# Substitutions in a Nanobody Designed Against an AAA+ ATPase Domain-Containing Protein

The target was an AAA+ ATPase domain-containing protein from Lachnospiraceae.

Target sequence: MFSEPVVMDELHSIHTSFVLNFYFQNNITFLMGDSGIGKSFIYSILQETSVEDERIICINYLDVHKNIFYIIQNAKKKLVIIDNADSLLTDEMRKWIAFDRDNQYLIIGRNPSNLMLTKENLFELIRKEESGIISFSIKNIFD

Starting nanobody (VHH) binder, numbered sequentially along the chain: DVQLVESGGGLVQPGGSLRLSCAASESISDFPYVAWYRQGPGEQRELVAVITRWGFQEYADSVKGRFTISRDNAKNMVYLLMSNLRPEDTAVYYCNRHSDGPWGQGTQVTVSS

This is the structural model for those sequences.
Amino acid sequence: MFSEPVVMDELHSIHTSFVLNFYFQNNITFLMGDSGIGKSFIYSILQETSVEDERIICINYLDVHKNIFYIIQNAKKKLVIIDNADSLLTDEMRKWIAFDRDNQYLIIGRNPSNLMLTKENLFELIRKEESGIISFSIKNIFD
Amino acid sequence: DVQLVESGGGLVQPGGSLRLSCAASESISDFPYVAWYRQGPGEQRELVAVITRWGFQEYADSVKGRFTISRDNAKNMVYLLMSNLRPEDTAVYYCNRHSDGPWGQGTQVTVSS
């Protein structure tokens, strides 16, 4: 059973000639794939966005020395963006996230297991280039 | 180079079964996922089943309970077992690891009495 996003339905960001237009359909969005520079670049833009938007928390491999589980457990009404999920998220964290109704998640990784996801949670990054502008969006892999 | 080749399609009666095969010329163990898509006459291509390298799998609602995706890493094969086939399952079936393509020739499944 899917659940509605609890923080935001849409996220739009512009960084130089790069545009992000994300439309969230569920409370957990798992951005699948082993794409190289594109997903890491997206994370860096979102991290910059989080400086100006207090609703956003960004976590990646550089945060491995922090108590990541404590950060997640104490978040309230946040869009928690997690890059490097395969290495950062333990099964215990995945279980917590799966049952968390207070926060919204954008999870970037290759392994969607143990998050209680269904087809509605599985997304891929779509990159388009037109007239020197590169836009990124997310699309459910079943759409 | 397109390295995924579909086979196993054919003509089958409603209620019948078929198993499609997707042969890879390279190791599939490094693909985040492999998926089966289908395109019916005059329709857009749609994803019907996905399997990740860790065994996570999901299905489109129209085929859930009837189709089973599986993988054999040792043989570099992905399979789609289709059961209780219906006329609306008639389509060219493709396997791919990207929704953007490139696409192979596909394998035709025709469900007709």
């Amino acid at each position: 059973m899917f659940s509605e996003p609890v923080v935001m339905d849409e996220l739009h960001s512009i960084h130089t000639s790069f545009v992000l237009n994300f439309y969230f359909q569920n409370n957990i969005t798992f951005l699948m794939g082993d794409s190289g520079i594109g997903k890491s670049f997206i994370y860096s833009i979102l991290q910059e966005t989080s400086v100006e938007d207090e609703r956003i928390i960004c976590i990646n491999y550089l945060d491995v020395h922090k108590n990541i589980f404590y950060i997640i457990q104490n978040a309230k009404k946040k869009l928690v963006i997690i890059d490097n999920a395969d290495s950062l998220l333990t099964d215990e964290m995945r279980k917590w996230i799966a049952f968390d109704r207070d926060n919204q998640y954008l999870i970037i990784g290759r392994n969607p297991s143990n998050l209680m996801l269904t087809k509605e949670n599985l997304f891929e990054l779509i990159r388009k280039e037109e007239s020197g502008i590169i836009s990124f969006s997310i699309k459910n892999i079943f759409d | 180079d397109v390295q995924l080749v579909e086979s196993g399609g054919g003509l089958v009666q409603p209620g019948g079964s078929l198993r499609l095969s997707c042969a890879a010329s390279e190791s599939i163990s490094d693909f985040p996922y492999v998926a089966w898509y289908r395109q019916g006459p005059g329709e857009q291509r749609e994803l019907v089943a996905v399997i990740t390298r860790w065994g996570f799998q999901e299905y489109a609602d129209s085929v859930k309970g009837r189709f089973t995706i599986s993988r054999d890493n040792a043989k570099n094969m992905v399979y789609l077992l289709m059961s209780n086939l219906r006329p609306e399952d008639t389509a060219v079936y493709y396997c791919n690891r990207h929704s953007d393509g490139p696409w192979g020739q596909g394998t035709q499944v025709t469900v007709s009495s």

All structures and binding effects described here came from computation, not from measurement.

## 1. Glutamate 58 to isoleucine

Changing glutamate 58 to isoleucine in the binder's CDR2 was predicted to be deleterious relative to the starting design. Glu58 had rested against target Thr118, Lys119, Leu122 and Phe142. The variant could not be placed reliably on the target, so its contacts were unknown. A rigid, β-branched side chain may have fitted poorly here, and Glu58 was kept.

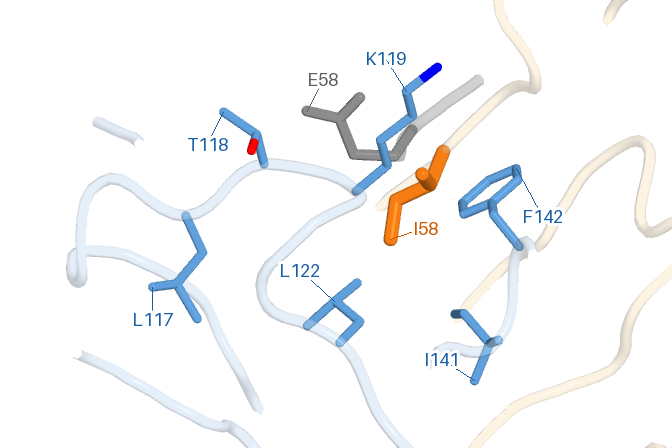
Binder glutamate 58 (gray) to isoleucine (orange), with target residues including Thr118, Lys119, Leu122 and Phe142 in blue. The close-ups each come from a single predicted structure, whose polar contacts are dashed; the text follows the consensus of the predictions, so the two can differ.

## 2. Glutamate 58 to glutamine

The substitution of glutamate 58 to glutamine was predicted to be neutral. Binder Gln58 touched the same target residues as glutamate and added a hydrogen bond to the backbone of Lys119. The negative charge therefore seemed dispensable, although the new bond brought no net benefit. The starting sequence remained the best design so far.

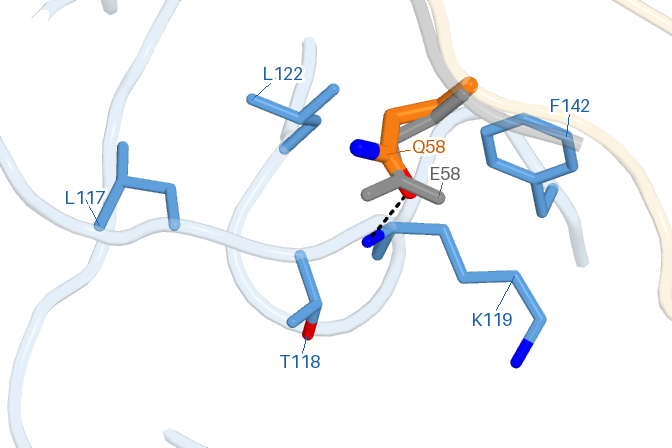
Binder glutamate 58 to glutamine, beside target Thr118, Lys119, Leu122 and Phe142.

## 3. Arginine 53 to glutamate

Changing arginine 53 to glutamate in CDR2 gave a far better predicted binder. Binder Arg53 had held its positive charge close to that of target Arg110, whereas Glu53 formed a salt bridge with it. The gain was probably so large because one change both removed a repulsion and created an attraction. This variant became the best design so far.

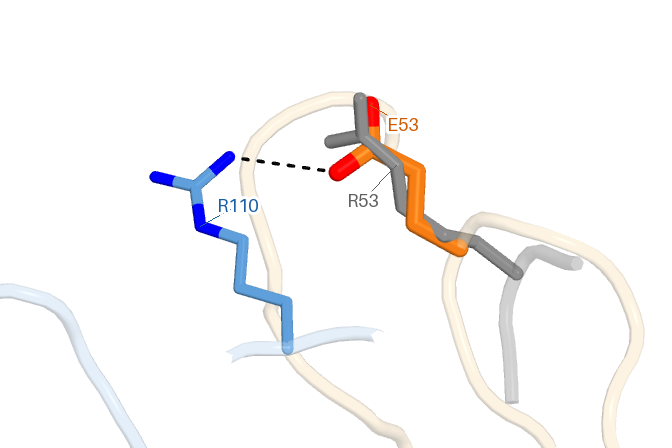
Binder arginine 53 to glutamate, beside target Arg110.

## 4. Tyrosine 33 to leucine

In CDR1, tyrosine 33 to leucine was predicted to be strongly deleterious. In the best design so far, binder Tyr33 lay against target Met32 and Gly33 and hydrogen-bonded to target Glu124. No dependable model of the variant complex emerged. One possible explanation was that this site needed a side chain capable of hydrogen bonding. Leucine was rejected.

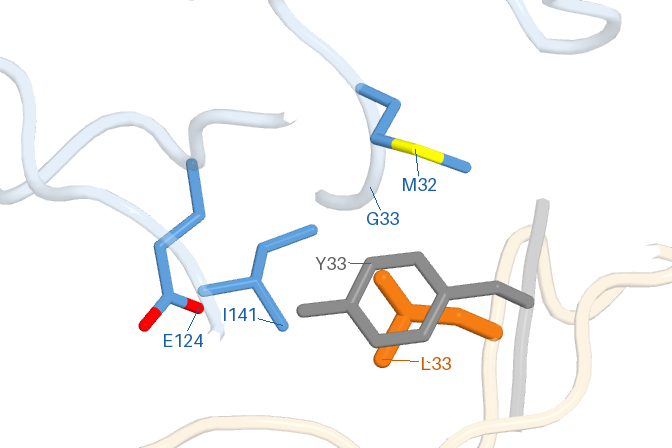
Binder tyrosine 33 to leucine, with target Met32, Gly33, Glu124 and Ile141.

## 5. Proline 32 to alanine

The neighboring substitution, proline 32 to alanine, was predicted to be beneficial. Binder Ala32 preserved proline's contacts with target Gly33, Asp34 and Arg110, and its backbone gained a hydrogen bond to Asp34. Proline has no amide hydrogen to donate, so alanine plausibly freed the backbone to bond while remaining small enough to fit. Ala32 was carried forward with Glu53.

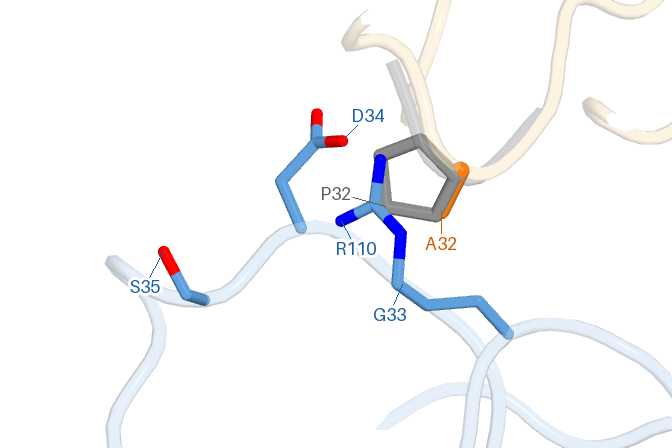
Binder proline 32 to alanine, with target Gly33, Asp34, Ser35 and Arg110.

## 6. Phenylalanine 56 to leucine

Changing phenylalanine 56 to leucine in CDR2 produced a poorer predicted binder. Binder Phe56 had spanned target Pro112 and Leu122, but Leu56 reached only Pro112, and binder Glu58 also lost its contact with Leu122. Although hydrophobic, leucine apparently covered this nonpolar patch less well than the aromatic ring. Phe56 was retained.

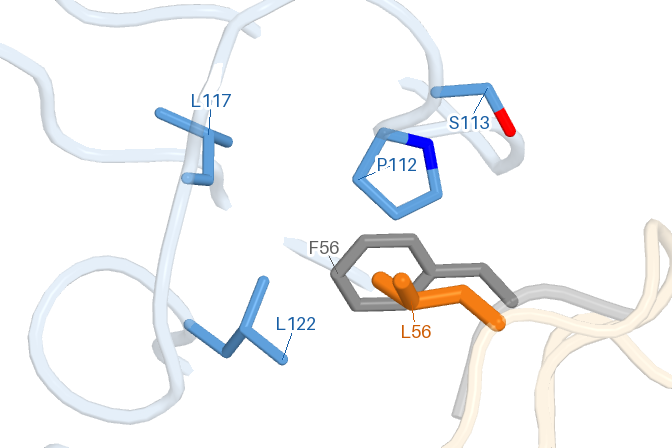
Binder phenylalanine 56 to leucine, with target Pro112, Ser113, Leu117 and Leu122.

## 7. Serine 99 to tyrosine

In CDR3, serine 99 to tyrosine was predicted to be deleterious. Binder Ser99 had hydrogen-bonded to target Glu124 through both backbone and side chain. Tyr99 instead leaned on target Glu124 and Ile126 without those bonds. Binder His98 also lost its contact with Glu124 and its hydrogen bond to the backbone of target Leu125. The bulky ring may have displaced the loop, and serine stayed.

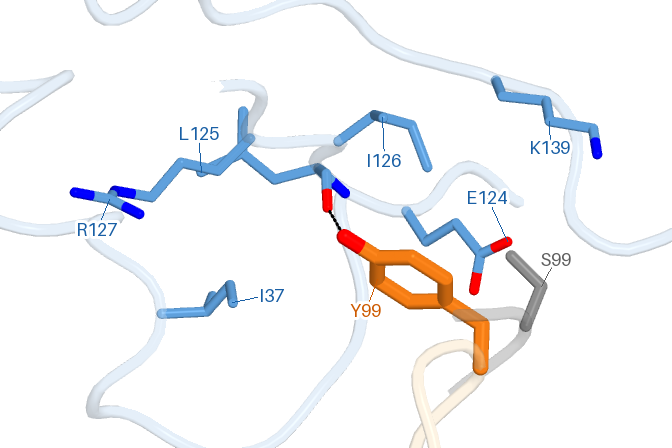
Binder serine 99 to tyrosine, with target residues including Glu124, Leu125 and Ile126.

## 8. Aspartate 30 to asparagine

Changing aspartate 30 to asparagine in CDR1 left predicted binding essentially unchanged. Either binder residue hydrogen-bonded to target Arg110 through its own backbone, which probably explained why removing the side-chain charge mattered little. The substitution was not adopted.

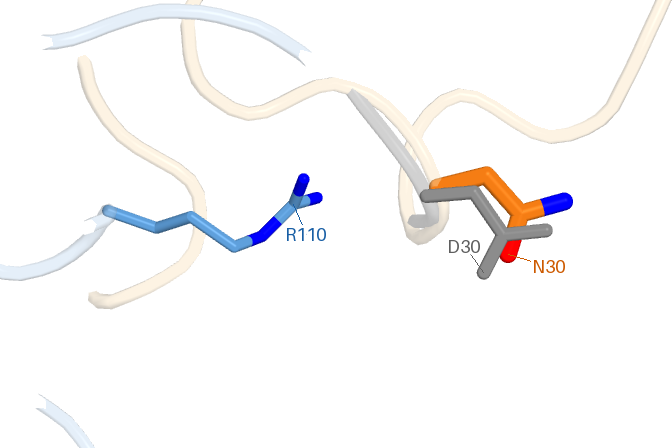
Binder aspartate 30 to asparagine, beside target Arg110.

## 9. Threonine 52 to serine and aspartate 100 to tyrosine

This variant combined threonine 52 to serine in CDR2 with aspartate 100 to tyrosine in CDR3, and it was a poorer predicted binder. Binder Thr52 had sat against target Pro112, whereas Ser52 only grazed target Met32, Arg110 and Pro112. Binder Asp100 had scarcely reached target Ile126, and Tyr100 made similarly marginal contact with Glu124, Leu125 and Ile126.

Binder His98 again lost its interactions with target Glu124 and the Leu125 backbone. Either the missing threonine methyl group or a disturbed CDR3 could have been responsible. Neither substitution was kept.

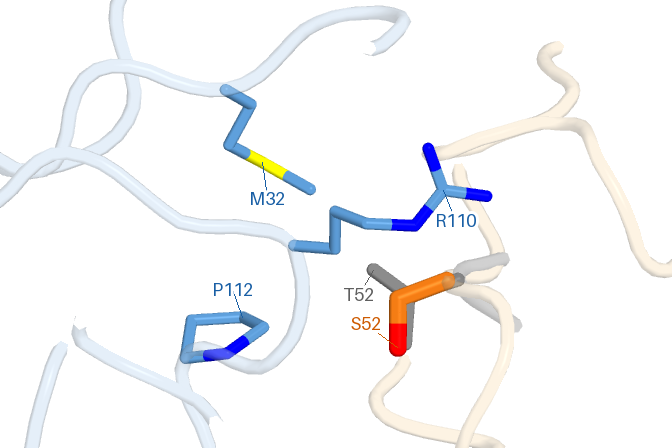
Binder threonine 52 to serine, with target Met32, Arg110 and Pro112.

## 10. Alanine 32 to leucine

Changing alanine 32 to leucine gave a far poorer predicted binder. Binder Ala32 had nestled against target Gly33, Asp34 and Arg110, with its backbone bonded to Asp34. The variant's position on the target was too uncertain to assign contacts, but a space that accepted proline and alanine may have been too tight for leucine. Ala32 remained.

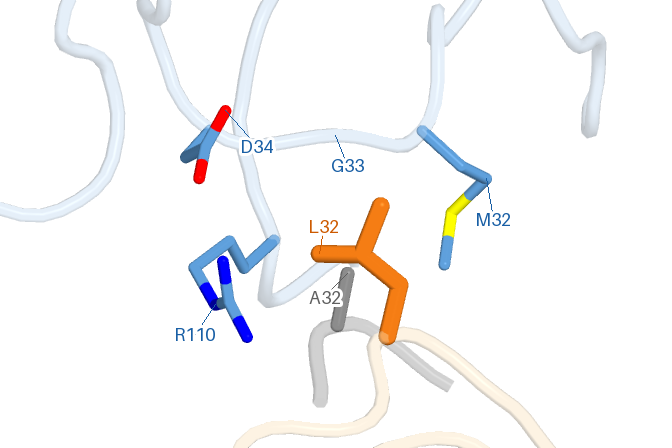
Binder alanine 32 to leucine, with target Met32, Gly33, Asp34 and Arg110.

## 11. Tryptophan 54 to aspartate

In CDR2, tryptophan 54 to aspartate was predicted to be beneficial. Binder Trp54 had lain against target Asp86 and Asn111. Asp54 gave up the Asp86 contact but still touched Asn111, hydrogen-bonded to it through the binder backbone, and made a side-chain hydrogen bond to target Ser113. This polar surface seemed better served by a small hydrogen-bond acceptor than by a large ring. Asp54 joined Ala32 and Glu53 in the best design so far.

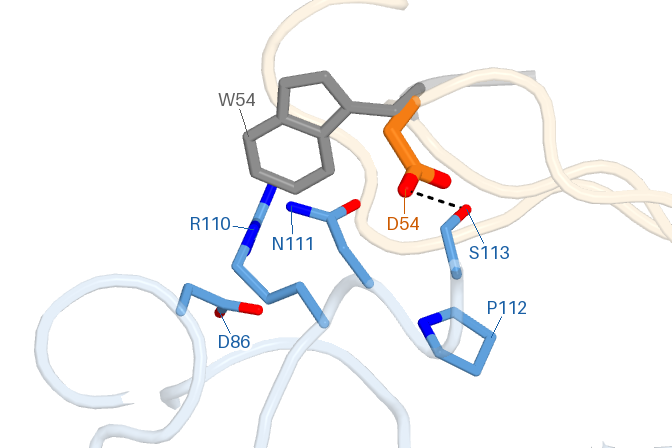
Binder tryptophan 54 to aspartate, with target residues including Asp86, Asn111 and Ser113.

## 12. Aspartate 30 to asparagine

With Asp54 now in the binder, aspartate 30 to asparagine was again predicted to be neutral. The hydrogen bond from the binder backbone to target Arg110 persisted, supporting the inference that charge at this position contributed little. Asp30 was left in place.

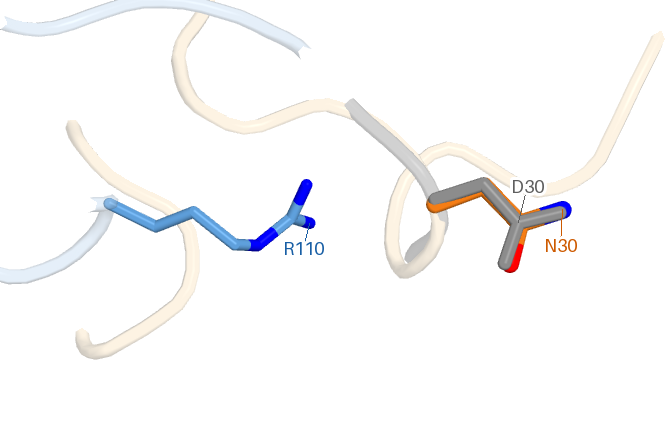
Binder aspartate 30 to asparagine, shown with target Arg110.

## 13. Tyrosine 33 to glutamine and glutamate 58 to alanine

Together, tyrosine 33 to glutamine and glutamate 58 to alanine yielded a better predicted binder. Binder Gln33 hydrogen-bonded to the backbone of target Gly33, replacing tyrosine's packing against Met32 and Gly33 and its bond to Glu124. Binder Ala58 still touched target Phe142 but no longer reached Thr118, Lys119 or Leu122. Elsewhere, binder His98 came to rest on target Asp34, while binder Val50 lost contact with target Ile141 and Phe142.

With so much packing lost, the contacts did not readily explain the gain, and neither substitution could be credited alone. Both were carried forward.

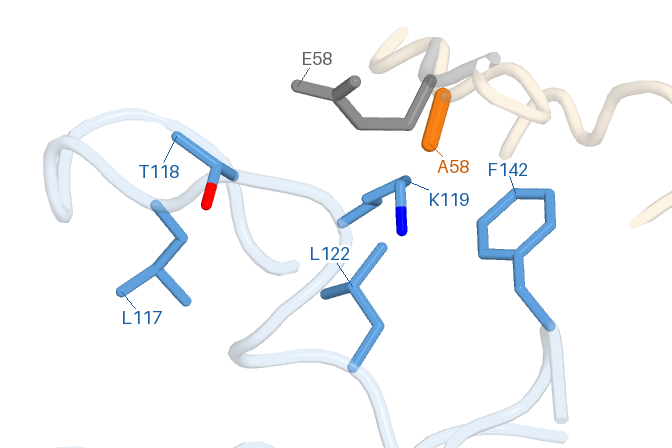
Binder glutamate 58 to alanine, beside target Thr118, Lys119, Leu122 and Phe142.

## 14. Arginine 97 to methionine

The CDR3 substitution arginine 97 to methionine was predicted to be deleterious. Binder Arg97 had formed a salt bridge with target Asp34. Met97 made no consistent contact with the target, and binder His98 also lost its hold on Asp34. Methionine is long and flexible but uncharged, suggesting that the positive charge was what mattered. Arg97 was retained.

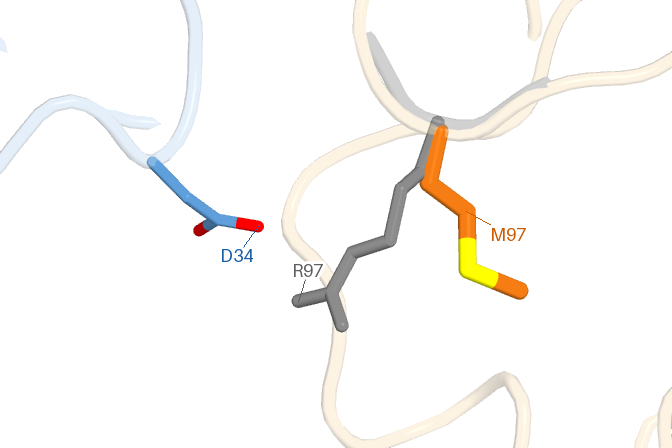
Binder arginine 97 to methionine, beside target Asp34.

## 15. Phenylalanine 56 to valine

Changing phenylalanine 56 to valine made a far poorer predicted binder. Binder Val56 touched target Pro112 and Ser113 but lost phenylalanine's contact with Leu122. As with leucine at this position, the smaller side chain apparently could not bridge the hydrophobic patch. The variant was set aside.

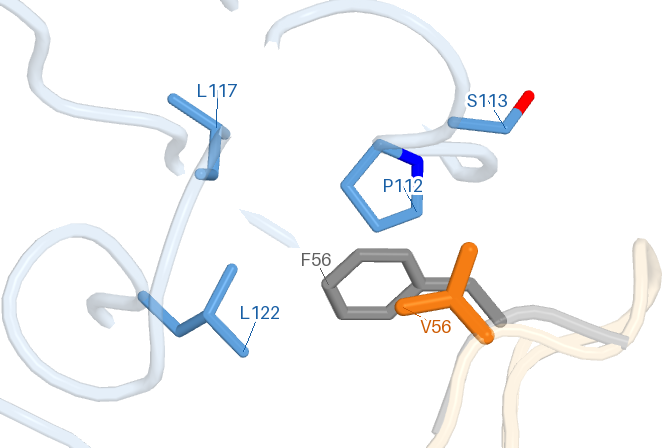
Binder phenylalanine 56 to valine, with target Pro112, Ser113, Leu117 and Leu122.

## 16. Threonine 52 to histidine and phenylalanine 56 to valine

Pairing threonine 52 to histidine with phenylalanine 56 to valine was predicted to be strongly deleterious. In the best design so far, binder Thr52 hydrogen-bonded to target Asn111 and touched Pro112, while binder Phe56 covered target Pro112 and Leu122. The variant had no trustworthy bound arrangement to compare. Valine alone had already caused a large predicted loss, so histidine's effect remained unclear, beyond its failure to compensate. Neither substitution was adopted.

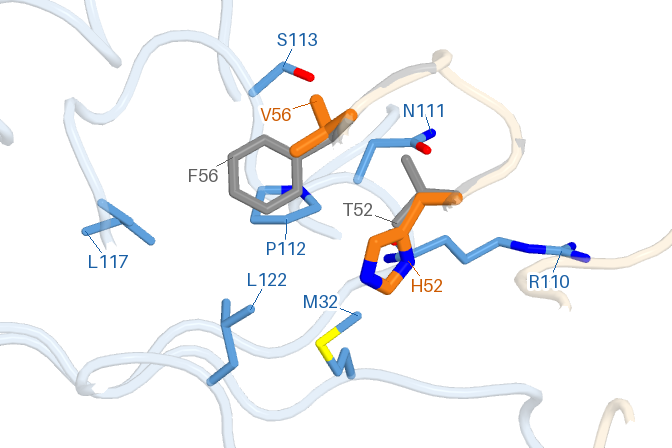
Binder threonine 52 to histidine and phenylalanine 56 to valine, laid onto the earlier design's pose, with target residues including Asn111, Pro112 and Leu122.

## The resulting design

Variant 13 was the best design overall, a far better predicted binder than the starting nanobody, with a confidently modelled interface. It carried proline 32 to alanine, tyrosine 33 to glutamine, arginine 53 to glutamate, tryptophan 54 to aspartate and glutamate 58 to alanine.

Final sequence: DVQLVESGGGLVQPGGSLRLSCAASESISDFAQVAWYRQGPGEQRELVAVITEDGFQAYADSVKGRFTISRDNAKNMVYLLMSNLRPEDTAVYYCNRHSDGPWGQGTQVTVSS

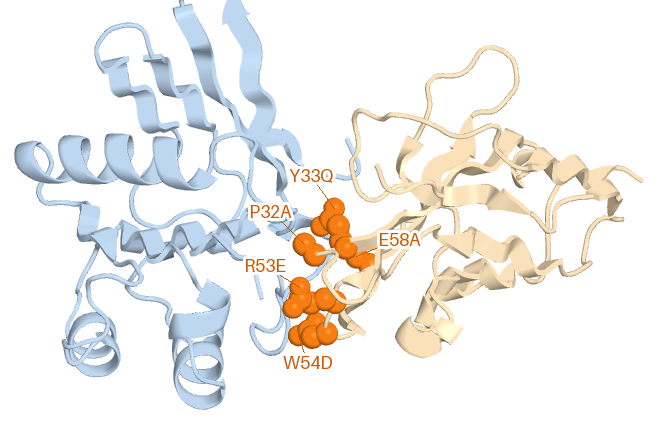
The whole final complex, with the target in pale blue, the binder in pale orange and side chains that differ from the start as orange spheres.

## What this target wants from a binder

The predictions favored complementary charges: an acidic residue at binder position 53 facing target Arg110, and arginine at 97 facing target Asp34. They also favored a large hydrophobic ring at binder position 56, spanning target Pro112 and Leu122.

Elsewhere, the predictions preferred small residues able to hydrogen-bond. Binder Ala32 offered its backbone to target Asp34, binder Asp54 engaged target Asn111 and Ser113, and binder Ser99 bonded to target Glu124. In the binder, polar Gln33 and small Ala58 were favored as a pair, while position 30 accepted aspartate or asparagine. Support for binder Thr52 was less direct, because it was never changed alone. The framework contributed modelled but untested contacts, with binder Leu47 on target Ile141 and Phe142, binder Ala60 on Phe142, and binder Asp61 in a salt bridge with target Lys119.

The binder features that the predictions disfavored were a positive charge at 53, loss of the charge at 97, smaller aliphatic residues at 56, bulky side chains at 32, 54 or 99, leucine at 33 and isoleucine at 58.